# Design review: a nanobody against a cupin type-2 domain-containing protein

The starting design is a nanobody (VHH) that sits against a cupin type-2 domain-containing protein using its CDR2 and CDR3 loops and neighbouring framework.

Target: MQIDPRTPTTKNPPEQFTGDVWLDPIASPRDEGQRMIVAKVRFAPGARTAWHSHALGQTLHITQGVAWVQPRGQEKVEATAGQTLYCPPGEEHWHGATPDSFMEHIAMLDAADDPATTTTWLEHVNDEDYRAVLRPPG

Starting design: QLQLVESGGGLVQAGGSLRLSCTASGSDLPNGWFRQGPGKEREFVAVIFSIYGVEYYVDSVKGRFTISRDNAKNTLYLQMNSLKSEDTAVYYCAASTGGLFGSFDYWGKGTRVTVSS

Backbone model:
Amino acid sequence: MQIDPRTPTTKNPPEQFTGDVWLDPIASPRDEGQRMIVAKVRFAPGARTAWHSHALGQTLHITQGVAWVQPRGQEKVEATAGQTLYCPPGEEHWHGATPDSFMEHIAMLDAADDPATTTTWLEHVNDEDYRAVLRPPG
Amino acid sequence: QLQLVESGGGLVQAGGSLRLSCTASGSDLPNGWFRQGPGKEREFVAVIFSIYGVEYYVDSVKGRFTISRDNAKNTLYLQMNSLKSEDTAVYYCAASTGGLFGSFDYWGKGTRVTVSS
């Protein structure tokens, strides 16, 4: 067992994000058979990912603030701190902060056998989709 | 804009060795090697996972190829030993940007490796 050295926070690239987003790596494969990738991601107000998918899916756990999330072809939904979201393999989606506050989540996903398919980035989320009406709660 | 430039390819006899280099023109470090053989789809060769520096290889090159990185020079290496004719391909360097791990968004133009029998 060891305590890992701290890694520096990185700023996510504008090709994959709108607005300011920061990433802190938490875990990645280190021993045979491991596939787990985990990062903490923080979004400034109004910031969001581009549309994207993961070959093996993605789990998001909201730790601070309010997230907006939209699967392709479905209405935008809202998730708050303490909630967990699952995006199935191949499902295109985006997520981000609301216009009013920062949002932070833990991202959890598996490395694919072909590493180039672990994440597939698509187009940016335009303001129309970003501002779309939320699906009513349940 | 990130640019990746590969070098070190060439003609080599089976059983020989080559070392490929990839230098990035930006703050993002390259972390993966891929290859495309004649008439084949591009395939993964080796990746370094950035947090722990763990090396992951496609089975066909395990024990023969070694990926390494010099962060001070912003350079990724692939040491290729015991080369076989099946290793003949254009080798591409790739970078995972600062987003979620496992995304390879930047690709070099490639360097050709030809292994003669």

Numbering is sequential along each chain, with no antibody scheme applied. The structures and effects described are model-based predictions, untested by experiment.

Binder Phe34, Phe44, Val47, Phe104 and Trp107 gather around target Pro115 and Ala116, in a helix. Binder Phe49, Ile51, Tyr52 and Val54 follow the target from Pro25 to Arg30, while CDR3 hydrogen-bonds to target Asn12, Glu15, Gln16 and Trp121.

Each variant makes two swaps in the incumbent, the best binder so far, and is compared with it.

## CDR3 and the surrounding face

As far as predicted binding goes, Leu100Gln with Phe104Gly is strongly detrimental. Binder Leu100 only grazes the target, whereas Phe104 rests against target Pro115 and Ala116. The variant cannot be placed reliably, so lost hydrophobic contact is only a plausible cause.

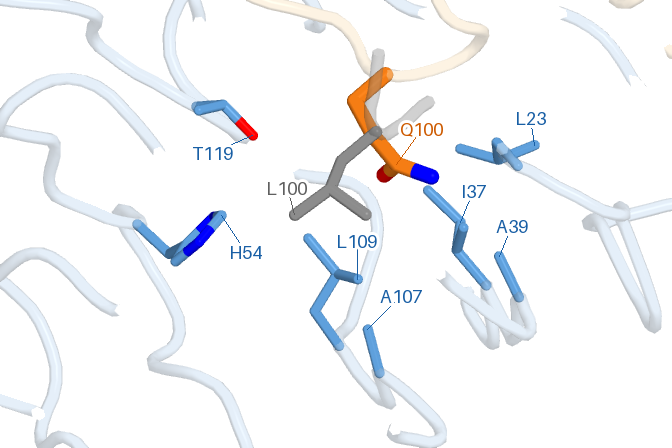
Leu100Gln, with the old side chain gray, the new one orange, and target residues including Leu23, Ile37 and Ala39 blue. In every panel, a dashed line is a polar contact in that particular model; some don't hold up in repeat predictions, and the text doesn't count them.

In the computational screen, Phe49Ile with Tyr106Lys is predicted to weaken binding greatly. The swaps remove one ring lying against target Pro29 and another whose hydroxyl can bond to target Glu15. Again no dependable pose emerges, and the start remains the incumbent.

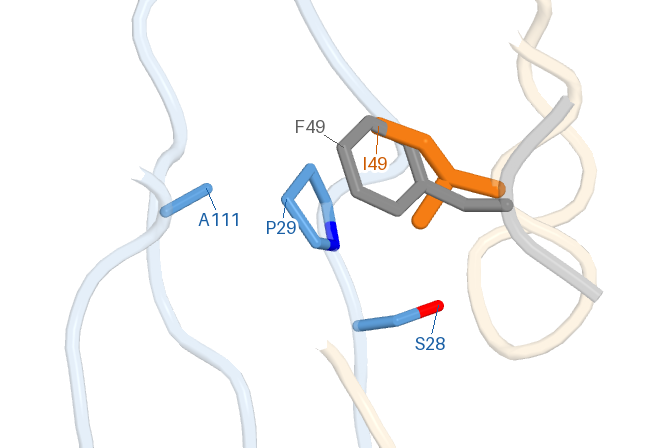
Phe49Ile, laid onto the earlier design's pose, beside target Ser28, Pro29 and Ala111.

The Glu55Leu and Leu100Phe variant, modelled with the target, is seemingly a stronger binder. Binder position 55 makes no lasting contact either way, but Phe100 settles against target Leu23, Ile37 and Ala39. The larger ring probably fits these nonpolar strand residues better, though its effect is not isolated. Both swaps carry forward.

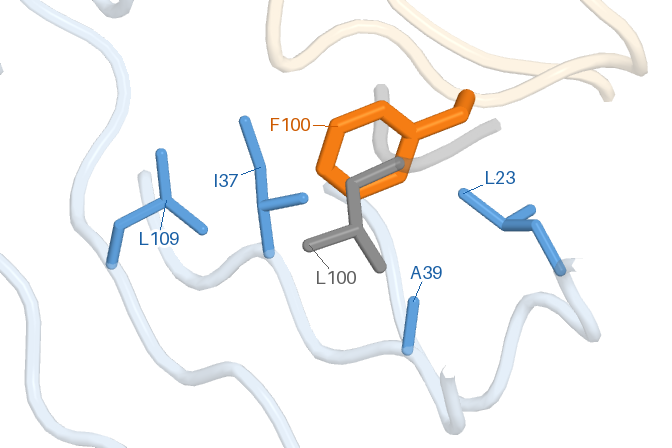
Leu100Phe, with the old binder laid onto the new pose, near target Leu23, Ile37 and Ala39.

## The target loops at Asn12 and Pro29

Next come Val54Thr and Gly98Asn, and the result is predicted to bind about as tightly as the incumbent. Binder Thr54 adds hydrogen bonds to the backbone of target Pro29 and Arg30. Binder Asn98 bonds to target Asn12 and meets Pro13, where glycine offers little. Contacts lost by binder Phe49 and Ser50 may offset these gains. Neither swap is kept.

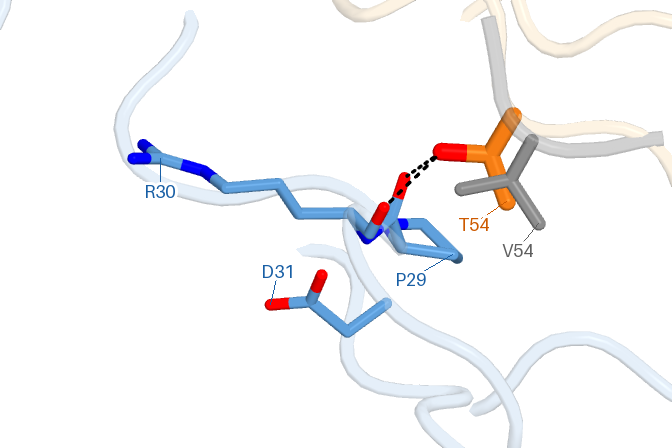
Val54Thr beside target Pro29, Arg30 and Asp31.

For computed binding, Ser50Gly with Gly98Asn is highly beneficial. Binder Asn98 again engages target Asn12 and Pro13. Binder Gly50 gives up serine's hydrogen bond to target Pro29, but the neighbouring Ile51 backbone gains one to target Ser28. Since Asn98 brings no net gain alongside Thr54, glycine may help by letting CDR2 settle more closely. This variant becomes the incumbent.

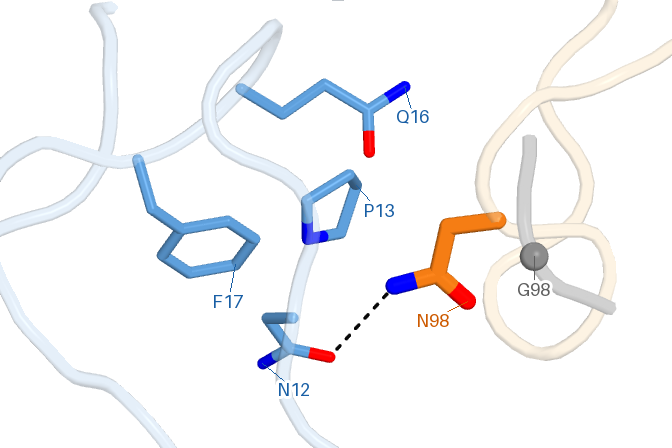
Gly98Asn, with the old binder laid onto the new pose, near target Asn12 and Pro13.

## The target strands and the CDR2 region

Val47Phe with Phe49Tyr is predicted to weaken binding. Binder position 47 touches target Pro115 either way. Binder Tyr49 retains phenylalanine's contacts with target Pro29 and Ile37 but loses Ala111 and Pro115, perhaps because the enlarged neighbours crowd each other. Both swaps are dropped.

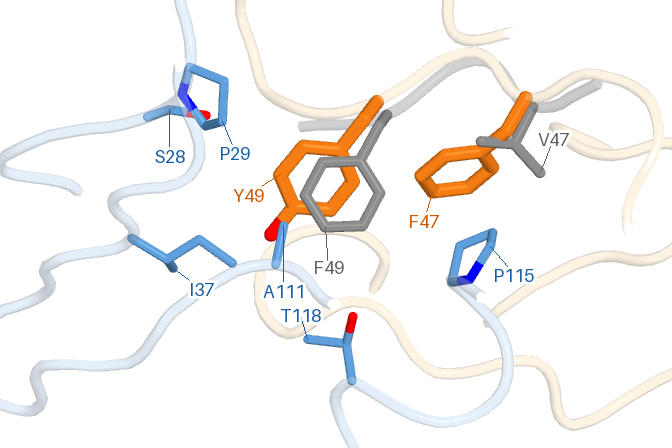
Phe49Tyr and Val47Phe near target Pro29, Ile37, Ala111 and Pro115.

Modelled in the complex, the Tyr52Arg and Phe100Tyr variant appears to bind far more weakly. Binder Arg52 forms a salt bridge with target Asp4, but trades tyrosine's hydrogen bond to target Arg30 for a close approach of like charges. Binder Tyr100 keeps the ring contacts and adds hydrogen bonds to the target backbone, while binder Ile51 loses target Ser28. Repulsion, the cost of burying a hydroxyl, or both may outweigh the new bonds. The incumbent stays.

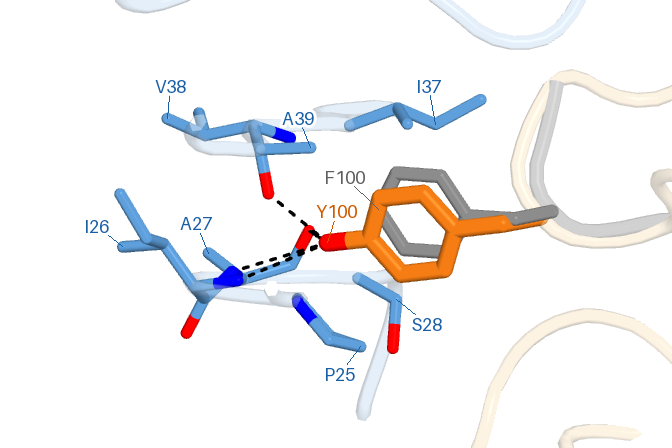
Phe100Tyr among target Ile26, Ala27, Ile37 and Val38.

With Gly50Ser and Tyr106His, the expected result is a looser binder than the incumbent, which is retained. Binder Ser50 regains its bond to target Pro29, but Phe49 loses target Pro115 and Val54 loses target Pro29. Binder position 106 gives up only a faint contact with target Glu15. This fits a preference for glycine at 50 without proving it.

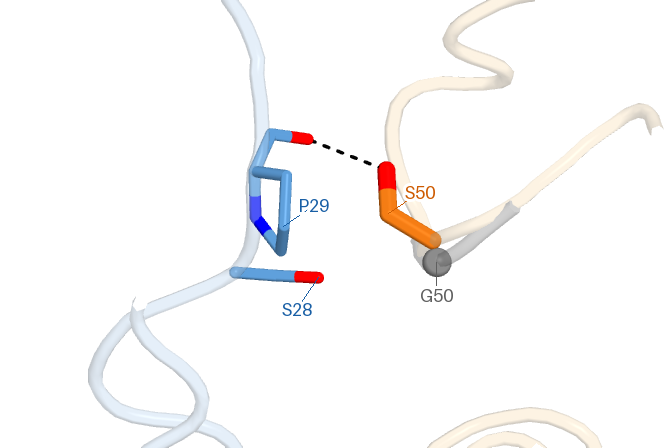
Gly50Ser beside target Ser28 and Pro29.

In terms of predicted binding, Phe49Val with Phe100Trp is detrimental. Binder Val49 keeps none of phenylalanine's steady contacts, presumably being too short. Binder Trp100 reaches target Ala27 and Ser28 at the expense of Val38 and Ala39. Neither swap carries forward.

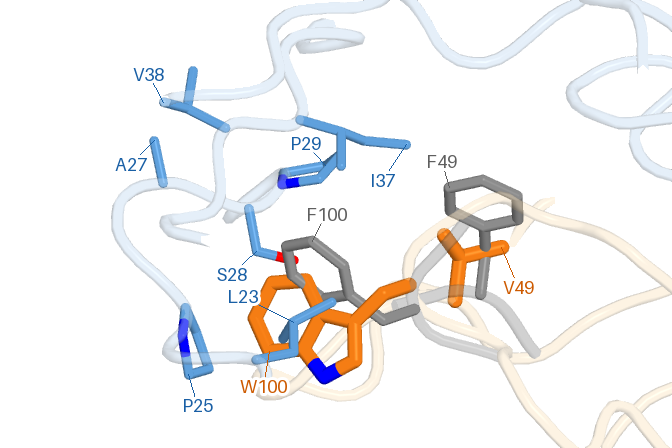
Phe100Trp and Phe49Val near target Leu23, Ala27, Pro29 and Ile37.

The screen predicts that Tyr52Pro with Gly102Ser weakens binding sharply. Binder Ser102 bonds through its backbone to target Thr119, which glycine only brushes. However, binder Pro52 loses tyrosine's hold on target Ser28 and Arg30, and Ile51 loses packing against target Pro25 and Ser28. The CDR2 losses plausibly dominate, and the incumbent stands.

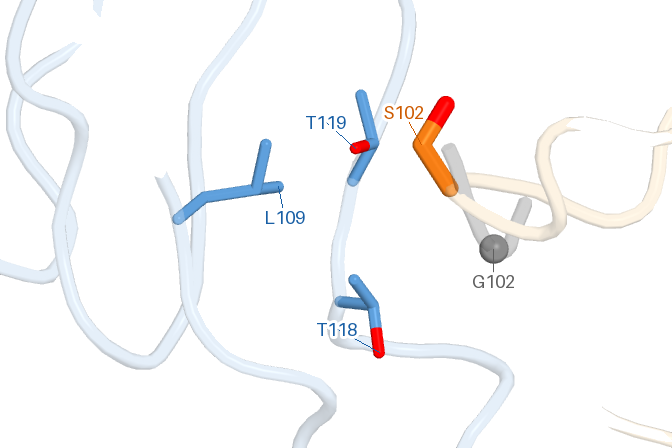
Gly102Ser near target Leu109, Thr118 and Thr119.

## The rim around target Phe17 and Trp121

The modelled Tyr56Gln and Asn98Met variant seems about equal to the incumbent as a binder. Binder position 56 leaves target Glu32 and Gln34 for a bond to the backbone of target Asp113. Binder Met98 exchanges the hydrogen bond to target Asn12 for broader packing that reaches Gln16 and Phe17. The trades may balance, and neither is adopted.

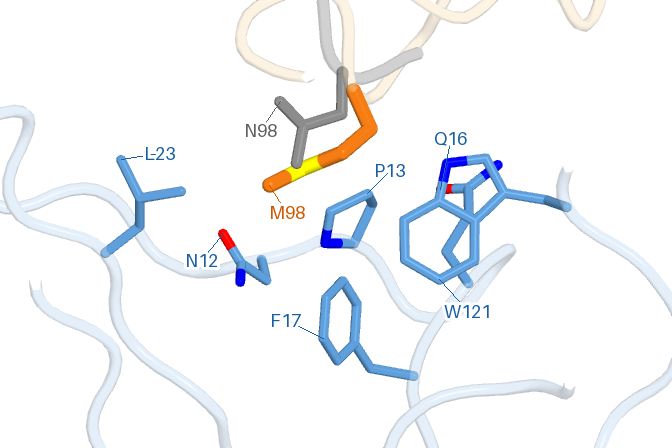
Asn98Met among target Asn12, Pro13, Gln16 and Phe17.

Val54Thr and Phe101Tyr are evaluated together, and computed binding is about as tight as the incumbent's. Binder Thr54 keeps valine's contacts and adds a bond to the backbone of target Pro29. Binder Tyr101 shifts from target Ala39 and Leu109 toward Phe17 and Trp121, and bonds to target Asn12. The new bonds may merely repay the cost of displacing water. The incumbent is unchanged.

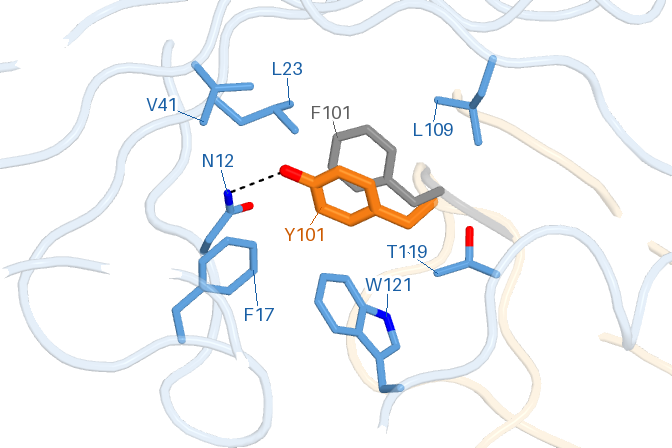
Phe101Tyr among target Asn12, Phe17, Leu109 and Trp121.

## Between target Pro29 and Thr119

For modelled binding, Phe49Trp with Tyr52Ser is severely detrimental. Binder Trp49 keeps phenylalanine's partners and adds target Thr118. Binder Ser52 bonds to the backbone of target Pro29 but gives up Ser28 and Arg30, and binder Ile51 again loses target Ser28. The recurring pattern suggests that Tyr52 supports its neighbour. Both swaps are discarded.

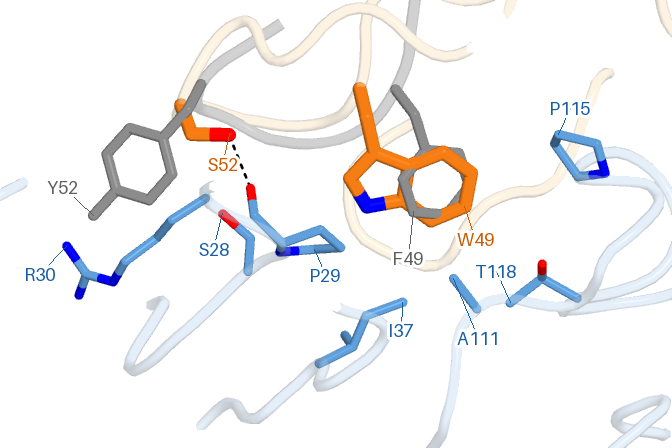
Phe49Trp and Tyr52Ser near target Ser28, Pro29, Arg30 and Thr118.

Phe101Ile with Tyr106Gly is predicted to reduce binding. Binder Ile101 keeps the backbone bond to target Thr119 and meets Trp121, but loses target Leu23, Ala39 and Leu109. Binder Gly106 sheds a marginal contact with target Glu15. Shorter reach at 101 or a more flexible loop could be responsible, and the pair is not kept.

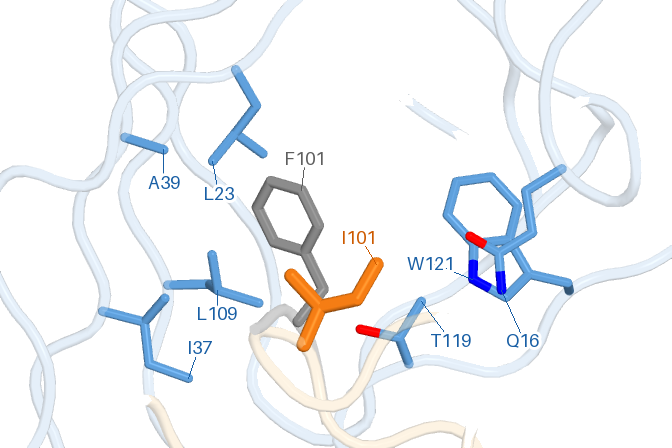
Phe101Ile near target Leu23, Leu109, Thr119 and Trp121.

The Phe49Trp and Gly102Ser variant, modelled on the target, is seemingly a weaker binder. Both new side chains reach target Thr118, and binder Ser102 bonds to the backbone of target Pro115. Yet binder Ile51 loses its bond to target Ser28, so the added bulk may disturb the fit of CDR2. The incumbent holds.

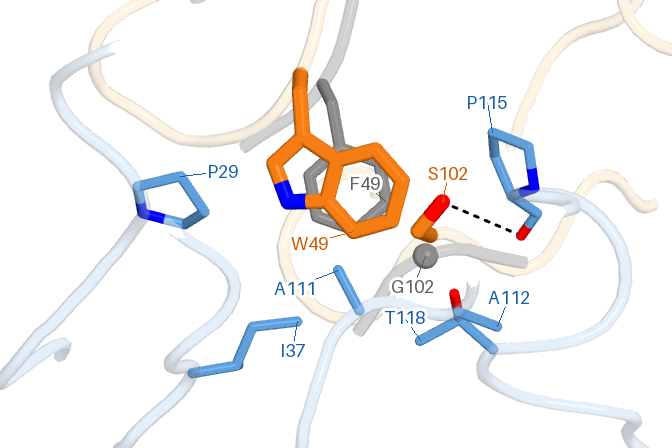
Phe49Trp and Gly102Ser near target Pro29, Pro115 and Thr118.

## The whole interface

The best design carries Ser50Gly, Glu55Leu, Gly98Asn and Leu100Phe, and is predicted to bind far better than the start.

Final design: QLQLVESGGGLVQAGGSLRLSCTASGSDLPNGWFRQGPGKEREFVAVIFGIYGVLYYVDSVKGRFTISRDNAKNTLYLQMNSLKSEDTAVYYCAASTNGFFGSFDYWGKGTRVTVSS

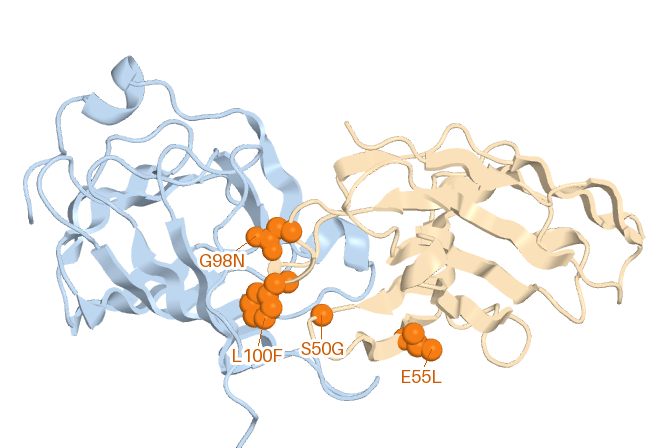
The final complex, with the target pale blue, the binder pale orange and side chains that differ from the start as orange spheres.

Because swaps come in pairs, preferences at single positions are inferences. The predictions favor phenylalanine at binder 100 against the target's nonpolar strands, an aromatic ring at 101, and Phe49 spanning target Pro29 and Pro115. They also favor binder Gly50 and Tyr52, with Ile51 bonded to target Ser28, and retaining Phe104 against the target helix.

Binder position 54 tolerates valine or threonine, 56 tyrosine or glutamine, and 98 asparagine or methionine, at least in the pairings tried. Every variant that replaces binder Phe49, Tyr52, Gly102 or Tyr106 fares worse, as do those that enlarge Phe100. Above all, the predictions disfavor gaining hydrogen bonds at the expense of the existing aromatic fit.